Researcher: The target is a DUF2513 domain-containing protein from Paenibacillus.

Target sequence: MISKDPVYHILKLLQEQGAPNFRQTGMDERDLAVALKHIVEAGYIDSSGSGVTQAGLDYITGYERRSNDSRD

Starting minibinder sequence: SNPPLMNKFFKALLRLIEEVTKALDDDPEAAAKVLEEKRGEVLDVVFEDPDEDEDTIIDNLQMLEAVSRFYKEEIEEKLKKKKQ

Co-folded model of the target and the binder:
């Protein structure tokens, strides 16, 4: 199931398989680019390192907690 | 148990995003040059491994094009505002 949050979706694909494939994102081109830009600016991924940063992991955990606890 | 390592293409794509975004904050003309240079670098990575799966190459090209088009539009918008 594709997530309503494109940032979360990309981070999960990165965590699970090391990189998203374009087709797996289910996003149009602009939404993908915007999400990637946000991820870089927020520091959720270390482009020189091993992948998802601690900030990225915290984002994932926070999203999952919100999704499980409430509809918003 | 260990998360997989980020692949070489995706690292290159993220570096492009970092560099163009940084340049775009300063000067959209400089950002255009950075985008052209970094796009060439990422493209080289896409075709680096001659044994790479064809579907993976296509997906990587699509991601590179998506990011490139987005930044071209952002740069054009800033160039318009700079002239106003």
């Amino acid at each position: 199931m594709i997530s309503k949050d494109p940032v979360y979706h990309i981070l999960k694909l990165l965590q699970e398989q090391g990189a998203p494939n374009f087709r797996q994102t289910g996003m149009d081109e602009r939404d993908l680019a915007v999400a990637l830009k946000h991820i870089v600016e927020a520091g959720y991924i270390d482009s020189s390192g091993s992948g998802v940063t601690q900030a990225g992991l915290d984002y994932i955990t926070g999203y999952e907690r919100r999704s499980n606890d409430s509809r918003d | 148990s260990n998360p997989p390592l980020m692949n070489k293409f995706f690292k290159a794509l993220l570096r492009l995003i970092e560099e163009v975004t940084k340049a775009l904050d300063d000067d959209p003309e400089a950002a255009a040059k950075v985008l052209e240079e970094k796009r060439g670098e990422v493209l080289d990575v896409v075709f680096e491994d001659p044994d790479e799966d064809e579907d993976t190459i296509i997906d990587n090209l699509q991601m590179l094009e998506a990011v490139s088009r987005f930044y071209k539009e952002e740069i054009e918008e800033k160039l318009k505002k700079k002239k106003q």

Modeller: All structures and binding effects here are computed predictions, not experimental findings.

Researcher: In the first trial, does the binder with D59->M and R69->F bind more tightly or more loosely?

Modeller: More loosely, the predictions say. In the binder's third helix, D59 forms a salt bridge with target R23, and R69 with target E29. M59 keeps contact only with target N21, and F69 has no steady partner. Losing the charge pairs may explain the result, though neither mutation is isolated. The start remains the working design.

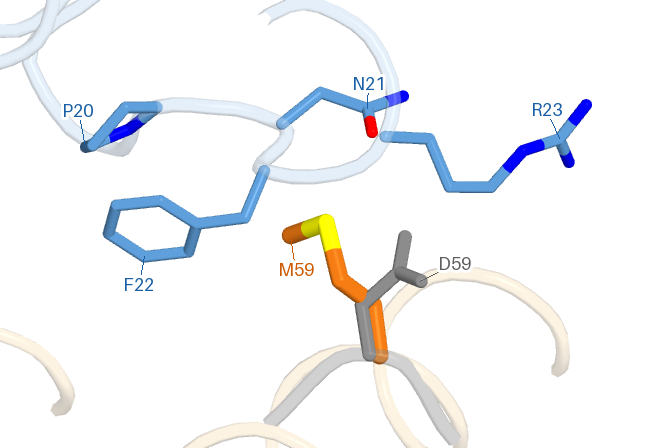
D59->M beside target P20, N21, F22 and R23, with the old side chain gray, the new one orange and target residues blue. In every panel, a dashed line is a polar contact in that particular model; the discussion ignores those that don't recur across predictions.

Researcher: Is the N7->K variant a weaker or stronger partner?

Modeller: Stronger, as modelled. Binder N7, in the loop before the first helix, only grazes target G18 and A19. K7 rests against target A19 and makes a backbone-to-backbone hydrogen bond with target G18, so the benefit may come from seating the loop rather than from charge. K7 joins the working design.

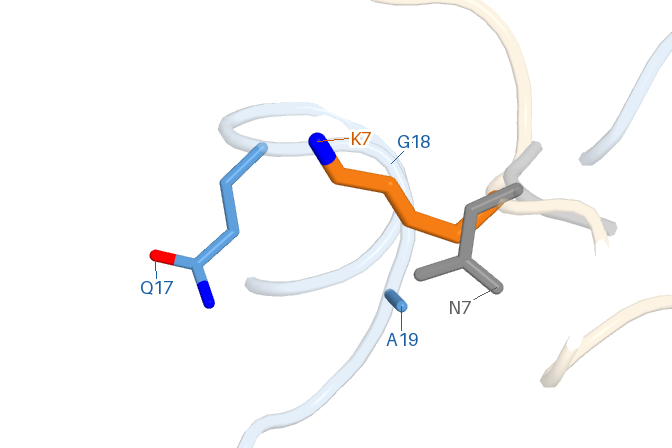
N7->K beside target Q17, G18 and A19.

Researcher: Does binder V34->I help, hurt or make no difference?

Modeller: It is predicted to be neutral. Neither side chain at this second-helix position steadily contacts the target, and the binder keeps valine.

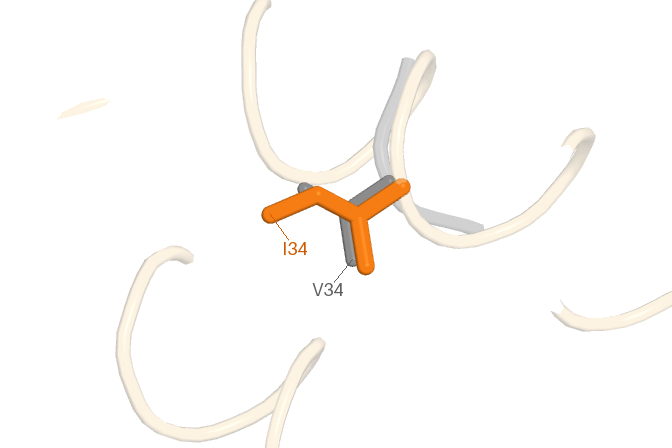
Binder V34->I, with no target residue close enough to draw.

Researcher: Do E18->R and Y71->F together tighten or loosen binding?

Modeller: Neither; computed binding is about the same. In the first helix, R18 retains glutamate's contact with target V40 but loses its hydrogen bond to target S47. In the third, F71 lies against target K37 as tyrosine does, suggesting the hydroxyl is dispensable. The pair is not adopted.

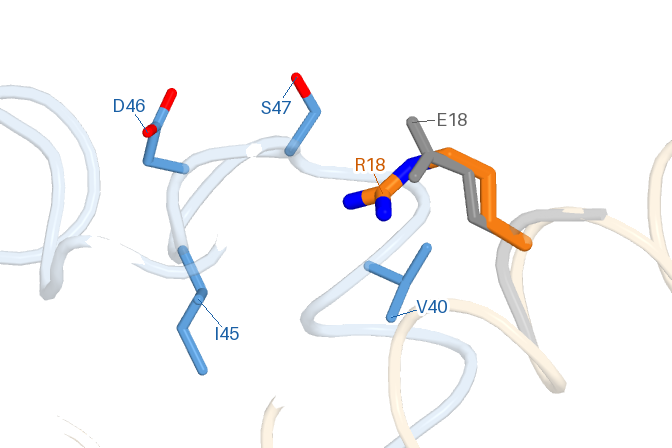
E18->R beside target V40, I45, D46 and S47.

Researcher: Weaker or stronger with K11->A and T21->V?

Modeller: Weaker, by prediction, so both are dropped. Both sit in the first helix. Position 11 only brushes the target loop around S48 and G49, before and after. T21 packs against target E41, which valine hardly reaches. Binder P4 also loses target E16 and Q17, while binder M6 trades target L14 for A19 and N21. This trial cannot apportion the effect.

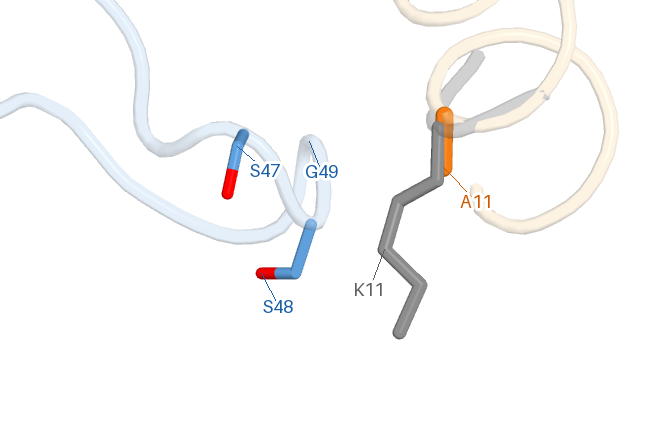
K11->A beside target S47, S48 and G49.

Researcher: How do P4->S and A66->F rate together?

Modeller: They hurt predicted binding and are discarded. In the third helix, F66 adds target L32 to alanine's contact with target E29. But S4 gives up proline's hold on target E16 and Q17, binder M6 loses target L14, and binder K7 loses target G18 and A19. Proline's rigidity may organize this loop, although the bulky phenylalanine could also be responsible.

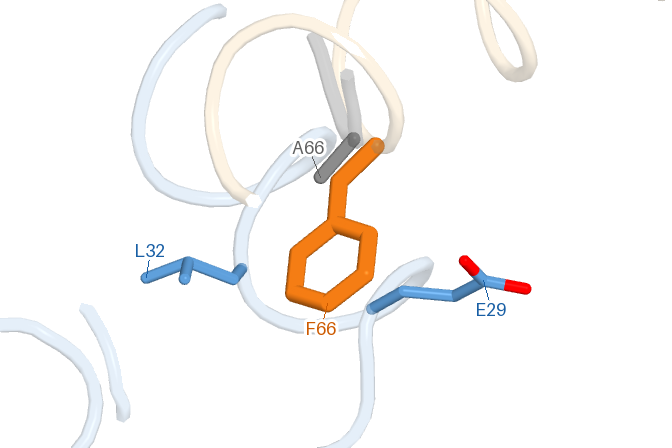
A66->F beside target E29 and L32.

Researcher: With T21->V alone, is binding tighter or looser?

Modeller: Looser, as computed, so T21 stays. Contact with target E41 fades again, and binder P4 and M6 lose the same partners as before. Valine resembles threonine in size but has a methyl in place of the hydroxyl, which may suit a charged neighbour less well. The setback does not require K11->A.

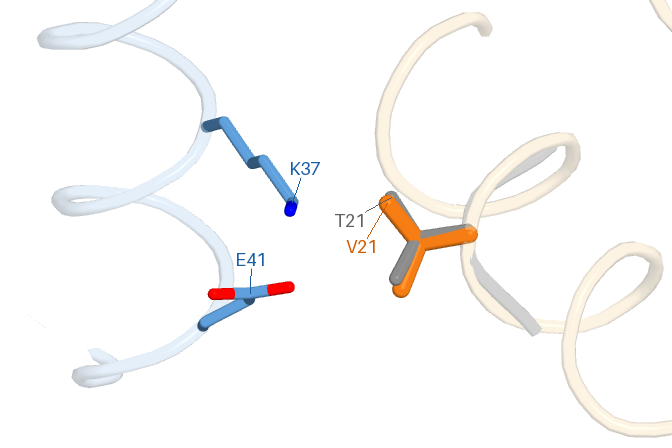
T21->V beside target K37 and E41.

Researcher: Does I17->V make a weaker or stronger partner?

Modeller: A weaker one is predicted, and I17 stays. From the first helix, isoleucine spans target L36, K37 and V40. Valine, a carbon smaller, loses target K37 and probably fills this patch less fully. Binder P4 and M6 also lose contacts.

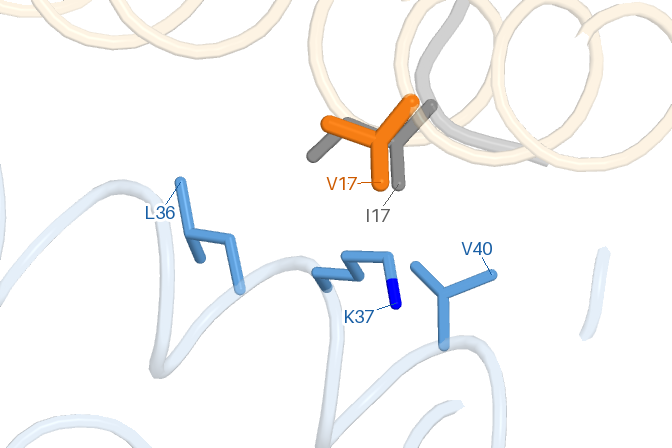
I17->V beside target L36, K37 and V40.

Researcher: Rate Q62->M: helpful, harmful or neutral?

Modeller: Neutral in the model. This third-helix position keeps target F22 and adds target R23, which also gains a hydrogen bond with binder D55. The extra contacts bring no evident advantage, so Q62 remains.

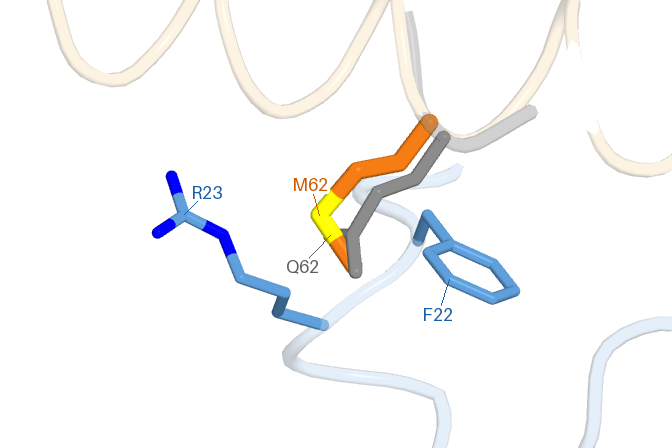
Q62->M beside target F22 and R23.

Researcher: Does the variant with D59->S and Y71->F bind more tightly or more loosely?

Modeller: More tightly than the working design, the predictions indicate, and both mutations are carried forward. D59's contacts with target N21, F22 and R23, including the salt bridge, give way to a hydrogen bond from serine to the backbone of target F22. F71 still meets target K37, which binder T21 now touches too. A small polar residue may fit better at 59, but neither mutation can take sole credit.

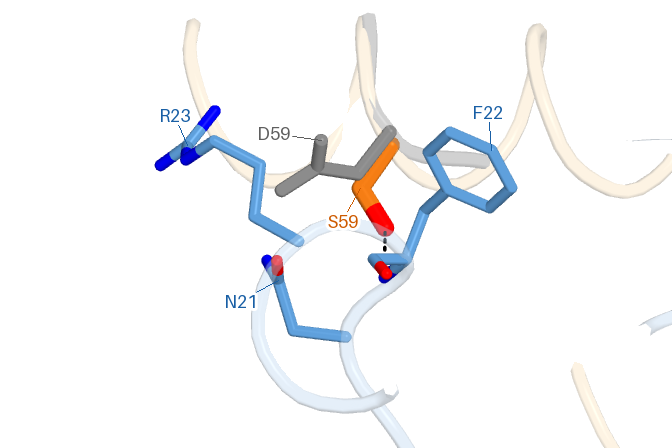
D59->S beside target N21, F22 and R23.

Researcher: Is the E19->A variant weaker or stronger?

Modeller: It is expected to be weaker, so E19 stays. Neither residue at this first-helix position has a steady target contact. Binder P4 loses target Q15, E16 and Q17, but the contacts do not explain why.

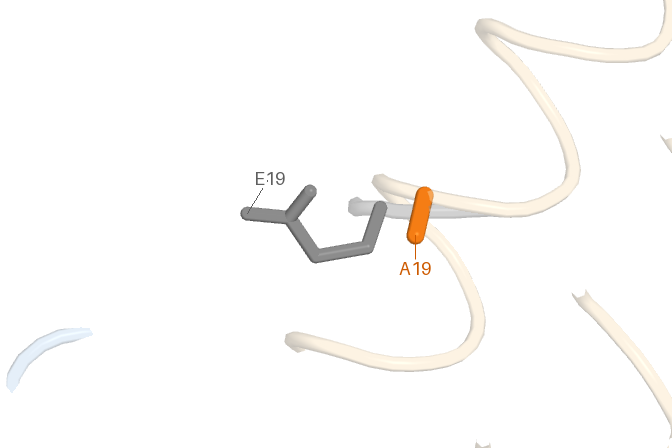
E19->A, with no target residue near enough to draw.

Researcher: Does E18->R by itself help or hurt?

Modeller: Neither, as modelled. Here arginine preserves both the packing against target V40 and the hydrogen bond to target S47, so the sign of the charge seems unimportant. The working design keeps E18.

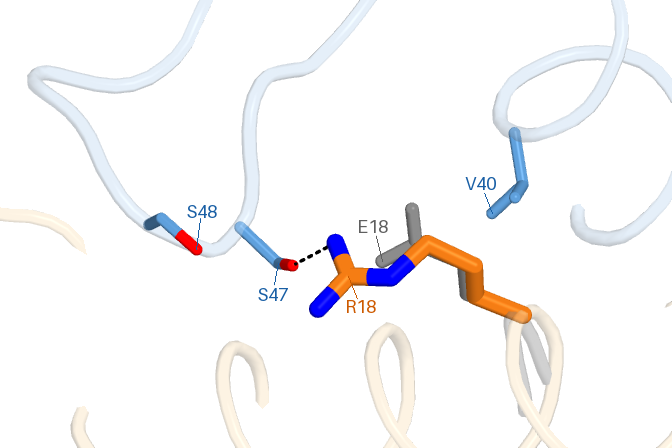
E18->R beside target V40, S47 and S48.

Researcher: Tighter or looser with L5->I and S59->M?

Modeller: Looser, by prediction, and neither is kept. In the binder's loop, L5 skims target G18, while I5 has no steady partner. M59 lies against target N21, F22 and R23 but lacks serine's hydrogen bond. The binder shifts: its P4 loses contact and its N2 hydrogen-bonds to the backbone of target Q17 and A19. This again hints that position 59 favors polarity, though methionine comes with another mutation both times.

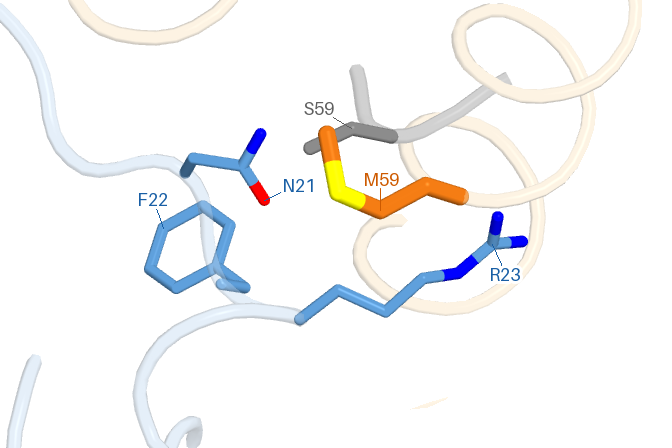
S59->M beside target N21, F22 and R23.

Researcher: Do E18->R and V42->I give a weaker or stronger partner?

Modeller: Weaker, as computed, so the working design stands. R18 keeps target V40 but loses the bond to target S47, and binder P4 disengages. Position 42, in the second helix, has no steady target contact either way. Since E18->R alone is neutral, V42->I or the combination is implicated, perhaps through the binder's internal packing.

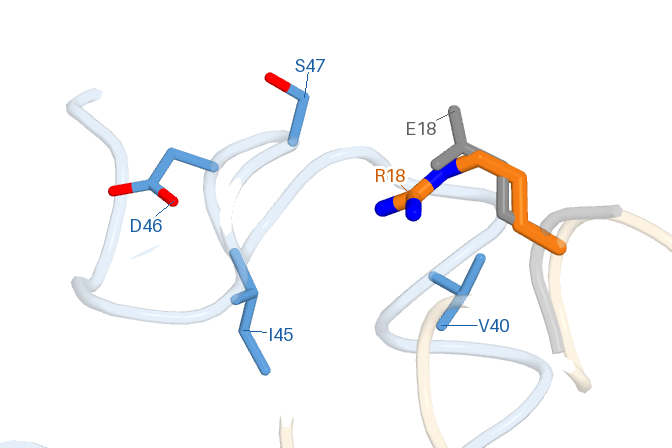
E18->R beside target V40, I45, D46 and S47.

Researcher: How does binder L14->M rate with I17->V?

Modeller: The pair hurts modelled binding and is set aside. In the first helix, binder L14 touches target I45 and S47; methionine keeps I45 but exchanges S47 for target L36 and G49. V17 loses target L36, and binder P4 again lets go. Methionine's reach apparently does not compensate for the smaller valine.

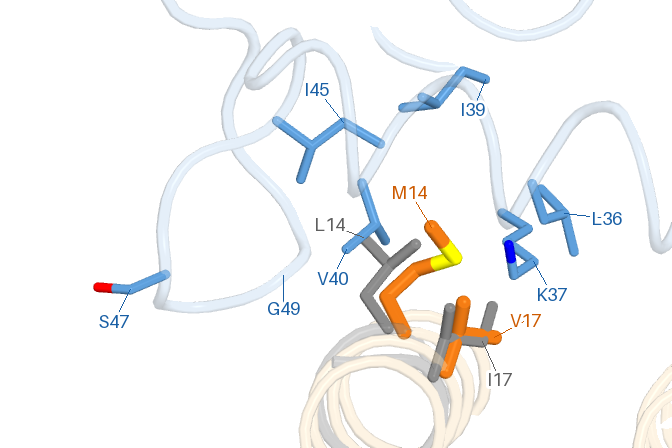
Binder L14->M and I17->V beside target L36, K37, V40, I45, S47 and G49.

Researcher: And does binder L14->M alone tighten or loosen binding?

Modeller: It is predicted to loosen it, so leucine stays. Methionine retains target I45 and gains target L36 and V40, but loses target S47, while binder P4 loses its contacts. Branched leucine may fit here better than a longer, flexible chain.

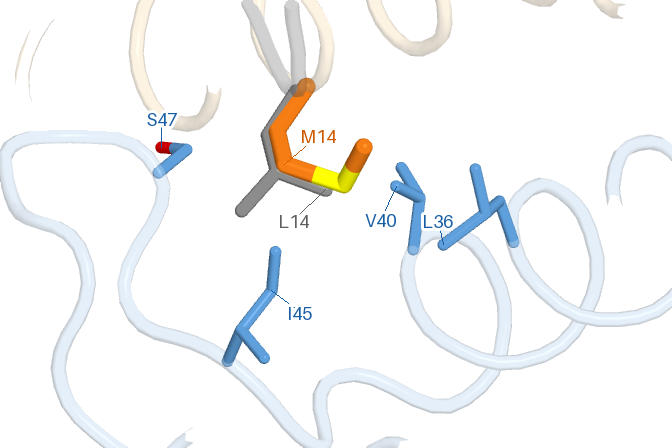
Binder L14->M beside target L36, V40, I45 and S47.

Researcher: Which design is best overall?

Modeller: The one carrying N7->K, D59->S and Y71->F. It is predicted to bind better than the start, with a confidently modelled interface.

Final sequence: SNPPLMKKFFKALLRLIEEVTKALDDDPEAAAKVLEEKRGEVLDVVFEDPDEDEDTIISNLQMLEAVSRFFKEEIEEKLKKKKQ

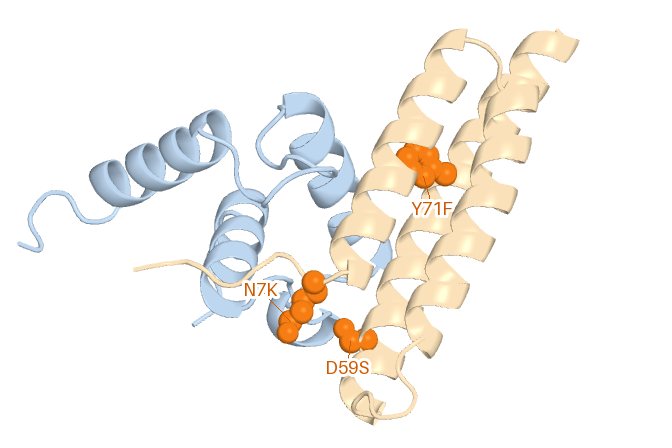
The final complex, with the target pale blue, the binder pale orange and side chains that differ from the start as orange spheres.

Researcher: What does this target want from a binder?

Modeller: The predictions favor a hydrophobic centre: binder F10 against target L14, A19, P20 and L36, leucine at 14 against target I45, and isoleucine at 17 across target L36, K37 and V40. From the third helix, binder M63 covers target P20, F22 and L32, and aromatic rings at 70 and 71 meet target K37. Binder R69 and E73 pair with target E29 and R30. For positions 10, 63, 70 and 73, the evidence is contacts alone.

They also favor a seated binder loop, with P4 against target Q15 to Q17 and K7 bonded to target G18, along with threonine at 21 and, tentatively, serine at 59. Binder position 18 accepts glutamate or arginine.

They disfavor methionine at binder position 14, valine at 17 or 21, alanine at 19, and making 59 and 69 hydrophobic together. Added contacts alone do not ensure better predicted binding, and many of the poorer variants lose P4's hold on the target, even when the mutation lies elsewhere.